Q: An arginine on one of the target's helices offers a binder both a positive charge and a long flank to lean against. The target is the transcriptional antiterminator Rof from a Flavobacteriales bacterium: MSDYDPIDCSLYDRYEAAATLRQLVELRLTDGTLRTGRIRDLQVRDKVEWMVLDQTPDIRLDMISEMRILM

The starting binder is this nanobody: QVQLQESGGGLVQAGGSLRLSCTASGRTFGIDAMGWFRQAPGKEREFVATVSKSGGYTDYADSVKGRFTISRDNAKNTVYLQMNSLKPEDTAVYYCAASNIVTPDYRTNYAYWGQGTQVTVSS

Structure prediction before any mutation:
Amino acid sequence: MSDYDPIDCSLYDRYEAAATLRQLVELRLTDGTLRTGRIRDLQVRDKVEWMVLDQTPDIRLDMISEMRILM
Amino acid sequence: QVQLQESGGGLVQAGGSLRLSCTASGRTFGIDAMGWFRQAPGKEREFVATVSKSGGYTDYADSVKGRFTISRDNAKNTVYLQMNSLKPEDTAVYYCAASNIVTPDYRTNYAYWGQGTQVTVSS
């Protein structure tokens, strides 16, 4: 828990807008891994911020380096 | 894809104002950030301003803070740059840019570019 640093509010708001629009995205993670999925929700669980997607496991918001909007 | 068309450039006296517009067409649903860059003769293109899709985040180059205001009308797929208190140093070709990539750095990763509009500020 103490190793999580919340992302900037303005970046959170951009992710939240994409979740509201149910957009299909390609995420580049900080380790270079690519994940594709349709955003369903943002959740805070145990003080960690998560992106919930249809086609991929939940992803911590602080592990996302880029989000490409596909649809 | 996405086409961007700028308008509103021209010649203006120092201290004057101009308003630039840029309209996006094509597959615009994936656009997140829109912004403005400029390039003066003999210089590299530089960031001017950006605005998020929601309009809730804006950022400006230090050289234009307090003088330029970026805004956006998503119903018209249009971004605006209100330029006040113009200086000869603001003379440049101004480019509209758009991105379908969300990153922590709002000044980079612009995939779509307009052809540019000339702004000339005379003494």

How do they meet?

A: Every structure and binding outcome here is computed, not measured, and numbering runs sequentially along each chain, without an antibody scheme. The arginine is the target's R14, approached by all three of the binder's CDR loops. The binder's CDR3 also pairs backbone to backbone with the target strand running from S65 to M71. This design is the first incumbent, the running best on which each variant is built and against which it is judged.

Q: Are I101Y and V102D bad news for binding?

A: Yes, predicted binding is far weaker. In CDR3, I101 lies against the target's E66 and R68, while V102 nestles among the target's R14, Y15 and M67 and hydrogen-bonds to M67 through the backbone. The variant cannot be placed reliably. Burying a charge in the valine's largely greasy niche is a plausible cost, though the tyrosine may contribute.

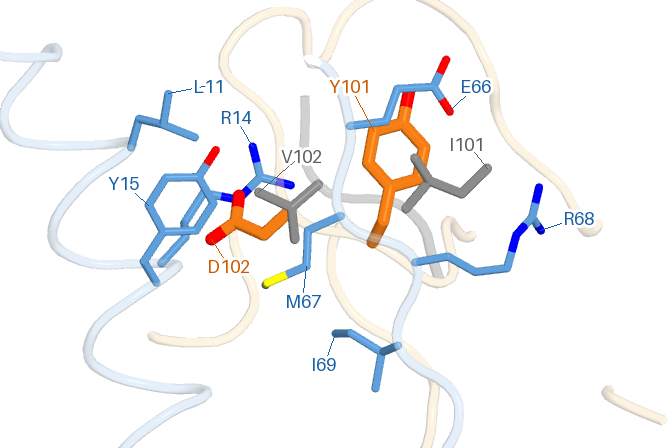
V102D and I101Y laid onto the earlier pose near the target's R14, Y15, E66, M67 and R68, with old side chains gray, new ones orange and target residues blue. Here and below, any dashes link polar atoms that lie close in one sampled model; the discussion ignores those that don't recur across predictions.

Q: What's the verdict on F29M with N100Y?

A: Unfavourable, with weaker binding predicted. F29 in CDR1 rests on the target's L70 and M71, and N100 in CDR3 pairs its backbone with the target's I69. A bulky tyrosine might disturb that pairing, but the new pose is too uncertain to tell.

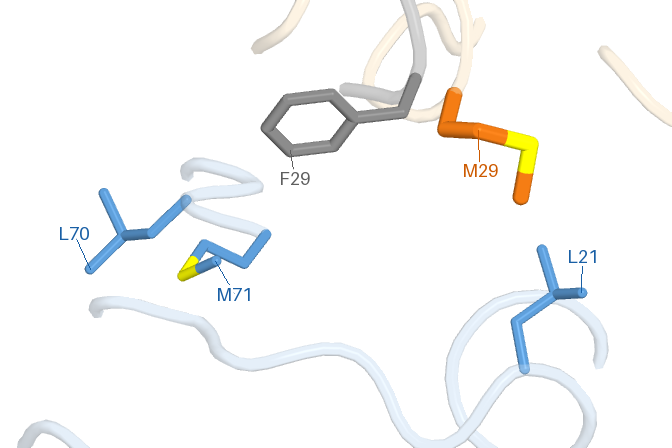
F29M beside the target's L21, L70 and M71.

Q: Do D32W and T103S make this a weaker binder?

A: Yes, a weaker one in the prediction. D32 in CDR1 forms a salt bridge with the target's R14, which tryptophan cannot do. T103 in CDR3 hydrogen-bonds to R14 through its backbone and touches the target's E66. Losing the charge may matter, but no dependable pose emerges to show it.

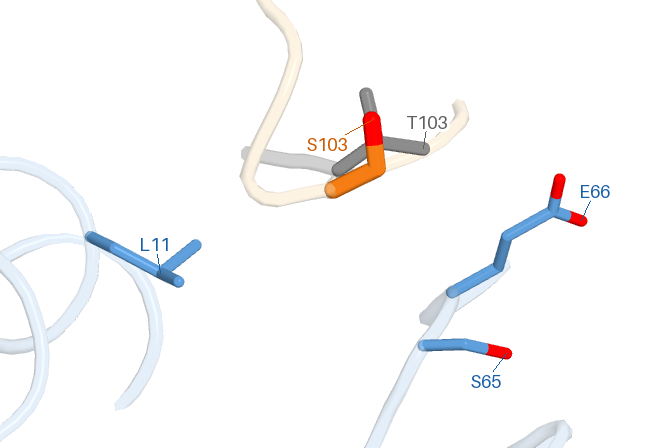
T103S near the target's L11, S65 and E66.

Q: Say what A33W and P104L do to the interaction.

A: They are predicted to loosen it. A33 in CDR1 only grazes the target's R14, and P104 in CDR3 only grazes the target's L11 and S65. Tryptophan may be too large for the gap, though the variant's contacts are unresolved.

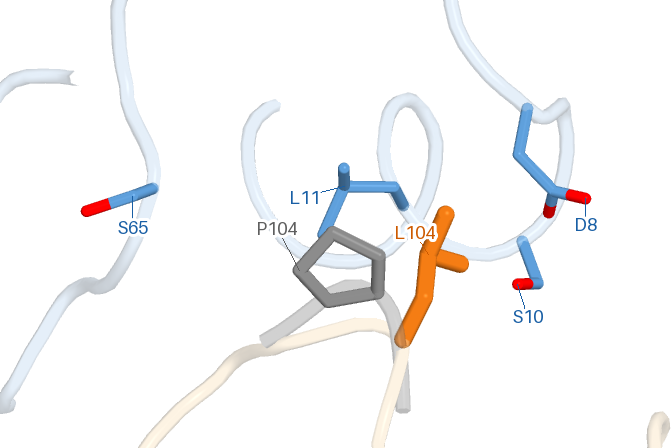
P104L near the target's S10, L11 and S65.

Q: With D32E and P104N, would the binder hold on more firmly?

A: No, it is expected to hold far less firmly. Glutamate keeps the charge that pairs with the target's R14 but carries it farther out, and asparagine removes proline's restraint on CDR3. Either could upset the fit, and there is no trustworthy pose to distinguish them.

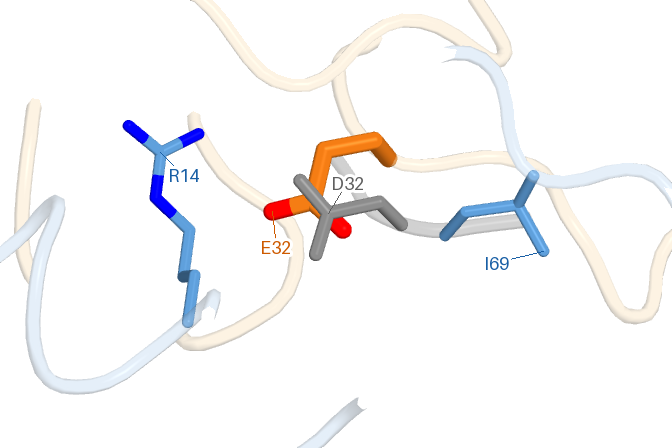
D32E beside the target's R14 and I69.

Q: Are S52R and Y57Q bad news?

A: Yes, modelled binding weakens. In CDR2, S52 touches the target's R14 and Y57 rests against the target's S10. A new arginine beside R14 could bring crowding and repulsion, although the binder's placement is unclear.

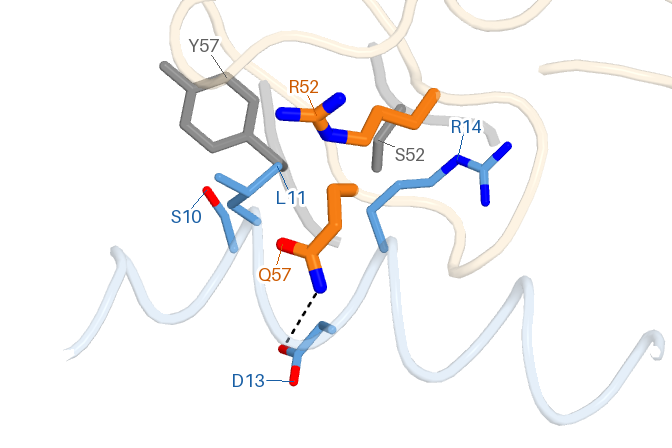
S52R and Y57Q near the target's S10, D13 and R14.

Q: What's the verdict on D32E with Y57D?

A: Unfavourable: predicted binding falls. The salt-bridging aspartate is lengthened again, and the ring against the target's S10 becomes a short acid. The pose is again doubtful. Both variants with E32 fare poorly, hinting that reach matters as well as charge, but neither isolates it.

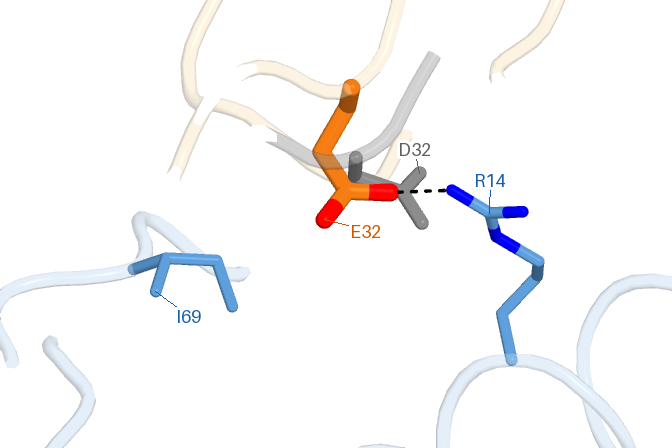
D32E with the target's R14 and I69.

Q: Do D32G and V102I make it a weaker binder?

A: Yes, far weaker by prediction. Glycine removes the side chain that pairs with the target's R14, while isoleucine adds a carbon in the niche by the target's Y15 and M67. The lost salt bridge is the more drastic chemical change, but without a credible pose its blame is only an inference.

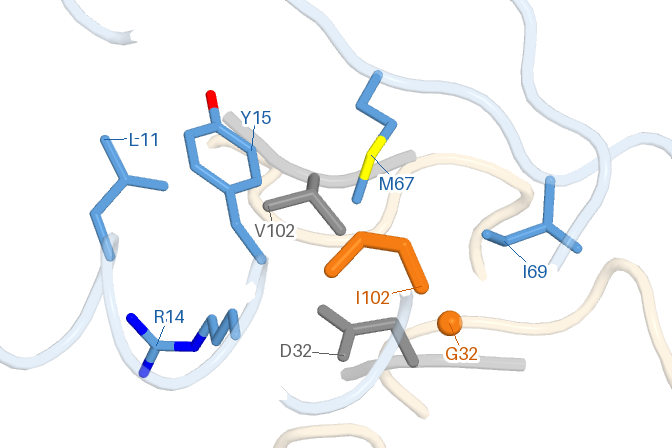
V102I and D32G near the target's R14, Y15, M67 and I69.

Q: Say what A33L and P104R do to the interaction.

A: They tighten it in the model, and this variant becomes the incumbent. Where alanine only brushed the target's R14, L33 presses against it, and the binder's D32 now does so too. R104 replaces proline's glancing contacts by lying along the target's L11 and hydrogen-bonding to the backbone of the target's I64. Both seem to fill underused space, so neither gets sole credit.

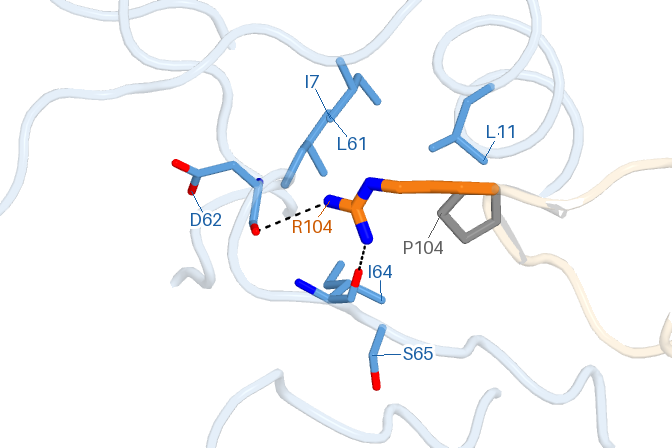
P104R among the target's L11, D62, I64 and S65.

Q: With F29Y and R104N, would it hold on more firmly?

A: No, about as firmly in the prediction, so the incumbent stays. Y29 keeps the backbone hydrogen bond that F29 makes to the target's Q23 and still touches the target's M71, but leaves L70. N104 loses the bond to the target's I64 and hardly reaches L11. Those lost contacts may be worth little.

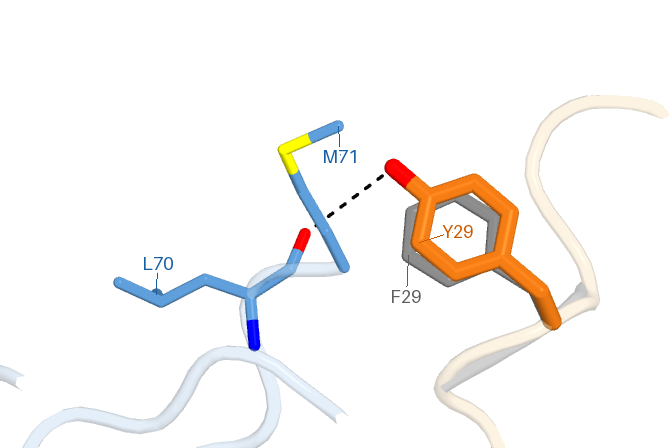
F29Y beside the target's L70 and M71.

Q: Are V102Q and Y106W bad news?

A: Yes, computed binding is far weaker. Glutamine puts a longer, polar side chain in the valine's niche. Tryptophan lacks the hydroxyl of Y106, a CDR3 residue that hydrogen-bonds to the target's S10 and leans on R14. No convincing pose results, but the pattern with V102D suggests that the niche disfavours polar groups.

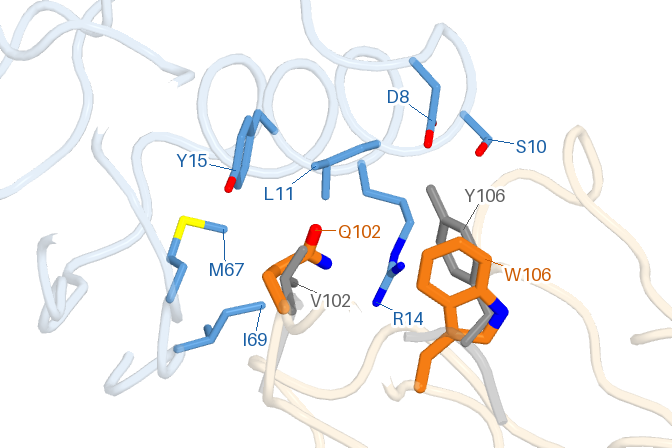
V102Q and Y106W laid onto the earlier pose near the target's S10, R14, Y15 and M67.

Q: What's the verdict on F29S with G30I?

A: Very favourable: predicted binding improves greatly, making this the incumbent. S29 gives up the ring's contacts with the target's L70 and M71 but keeps the backbone bond to Q23. Whereas G30 merely skimmed the target's Q23 and I69, I30 settles onto I69 and M71. CDR1's hydrophobic contact thus shifts along by a residue, apparently to a better spot.

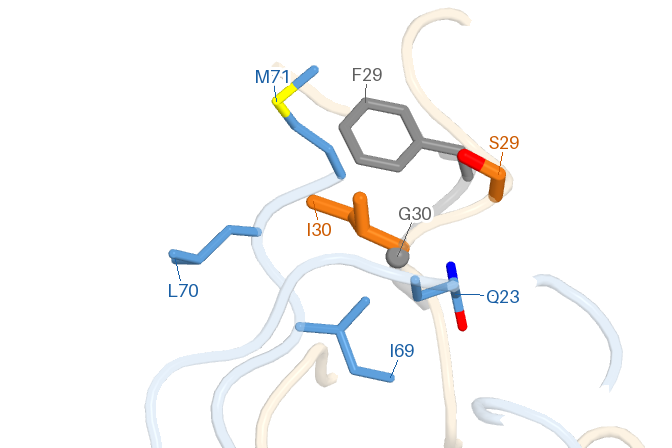
G30I and F29S beside the target's Q23, I69, L70 and M71.

Q: Do N100P and V102I make it a weaker binder?

A: Yes, a far weaker one is predicted. I102 keeps the valine's contacts. P100 retains backbone pairing with the target's I69 but loses asparagine's additional hydrogen bond to that backbone. Elsewhere the binder's I30 leaves the target's M71 and D32 loses its close fit against R14, although S52 gains contact with R14. Proline's rigid ring may be shifting the loops.

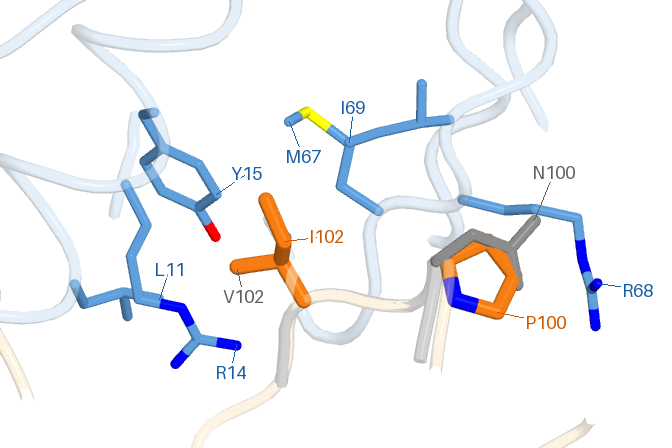
V102I and N100P near the target's R14, Y15, M67 and I69.

Q: Say what I30A and V102I do to the interaction.

A: They loosen it, according to the prediction. A30 still touches the target's I69 but no longer reaches M71. I102 keeps the valine's contacts and adds I69. The smaller side chain at position 30 is therefore the likelier cause.

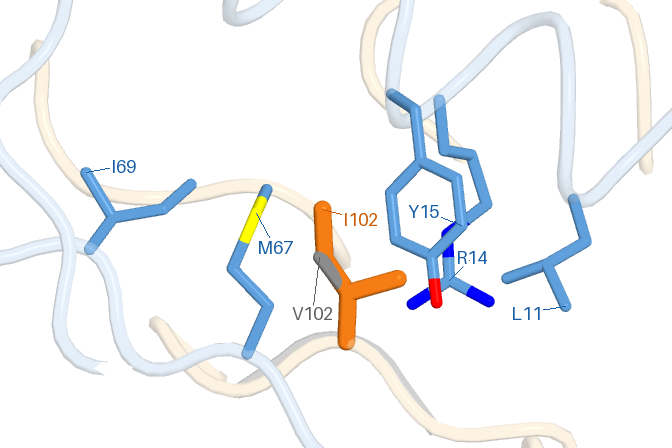
V102I among the target's R14, Y15, M67 and I69.

Q: With L33I and Y57K, would it hold on more firmly?

A: No, the expected grip is about the same, and the incumbent stays. I33 has only marginal contact with the target's R14, and K57 with the target's S10, where leucine and tyrosine sat snugly. The contacts don't explain why this costs so little.

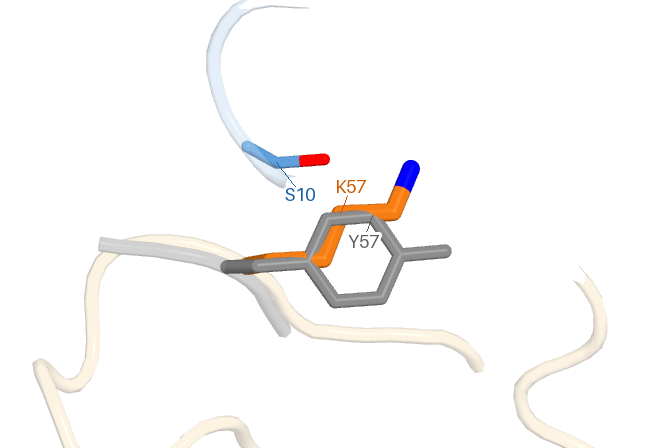
Y57K beside the target's S10.

Q: Are I30G and R104P bad news?

A: Yes, predicted binding drops sharply. Both restore starting residues. G30 gives up the close fit on the target's I69 and M71, while P104 loses the bond to the target's I64 and only skims L11 and S65. Since the variant with R104N held steady and the one with I30A weakened, position 30 is the stronger suspect, though proline may add to the loss.

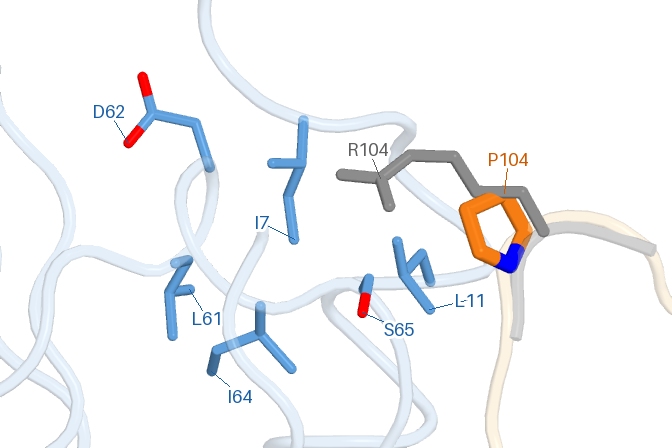
R104P near the target's L11, I64 and S65.

Q: What's the verdict on Y57T with Y106E?

A: Favourable: modelled binding improves, and this is the new incumbent. In place of a ring resting on the target's S10, T57 hydrogen-bonds to that residue's backbone and touches R14, as the binder's S52 now does. E106 loses the tyrosine's bond to S10 and scarcely meets R14, forming no salt bridge. Removing the rings may let CDR2 sit closer, but the mutations' shares are unknown.

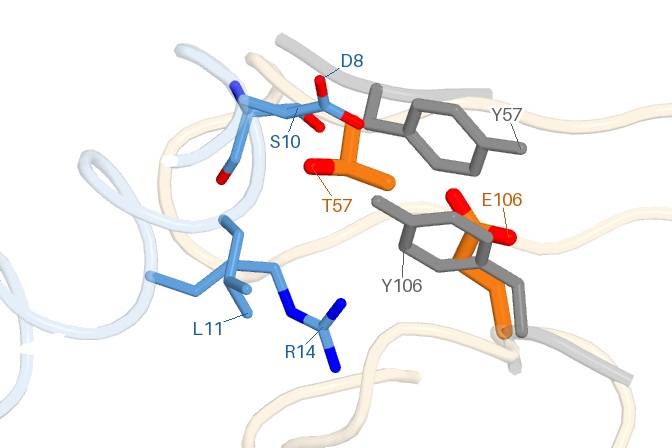
Y106E and Y57T near the target's D8, S10, L11 and R14.

Q: Do I101V and V102I make it a weaker binder?

A: Not weaker, just equivalent in the prediction, so the incumbent stays. V101 still lies against the target's E66 and R68, and I102 keeps the same niche and backbone bond to M67. Both remain branched and hydrophobic, which suggests that V102I's companions drove the earlier losses.

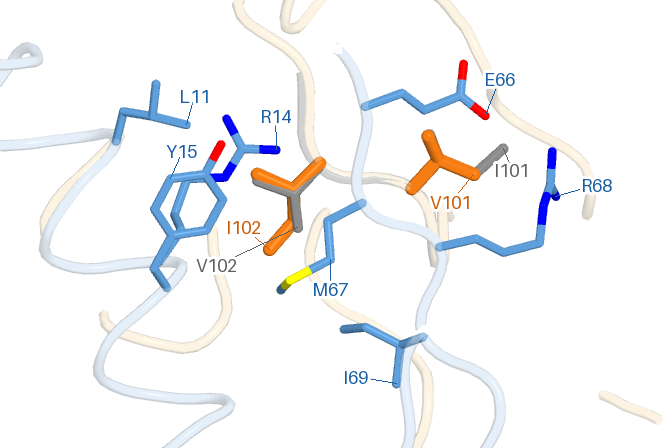
V102I and I101V near the target's R14, Y15, E66, M67 and R68.

Q: Which design comes out best overall?

A: The one carrying F29S, G30I, A33L, Y57T, P104R and Y106E. Its modelled interface is confident, and its predicted binding is far stronger than the starting design's: QVQLQESGGGLVQAGGSLRLSCTASGRTSIIDLMGWFRQAPGKEREFVATVSKSGGTTDYADSVKGRFTISRDNAKNTVYLQMNSLKPEDTAVYYCAASNIVTRDERTNYAYWGQGTQVTVSS

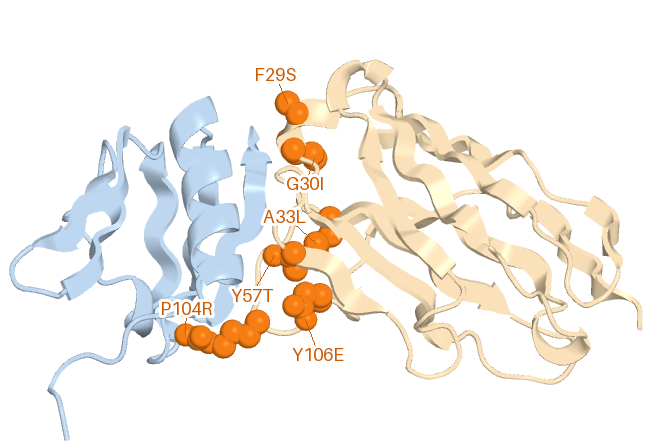
The whole final complex, with the target pale blue, the binder pale orange and side chains that differ from the start as orange spheres.

Q: What does this target want from a binder?

A: The predictions favour surrounding the target's R14 while pairing with its strand. Around R14, the best design has a short acid at binder position 32 for the salt bridge, leucine at 33, small polar residues at 52 and 57, and a backbone hydrogen bond from T103. Along the strand, they favour N100 against the target's I69, branched hydrophobic residues at 101 and 102, and isoleucine at 30 to cover the target's I69 and M71. Position 29 can be small, since its bond to the target's Q23 uses the backbone. R104 rests on the target's L11, though asparagine appears tolerated, and position 106 need not be aromatic.

The predictions argue against polar or charged residues at 102, proline at 100, shrinking I30 and replacing D32, and more tentatively against tryptophan at 33 or arginine at 52. Because mutations come in pairs, each of these preferences is an inference.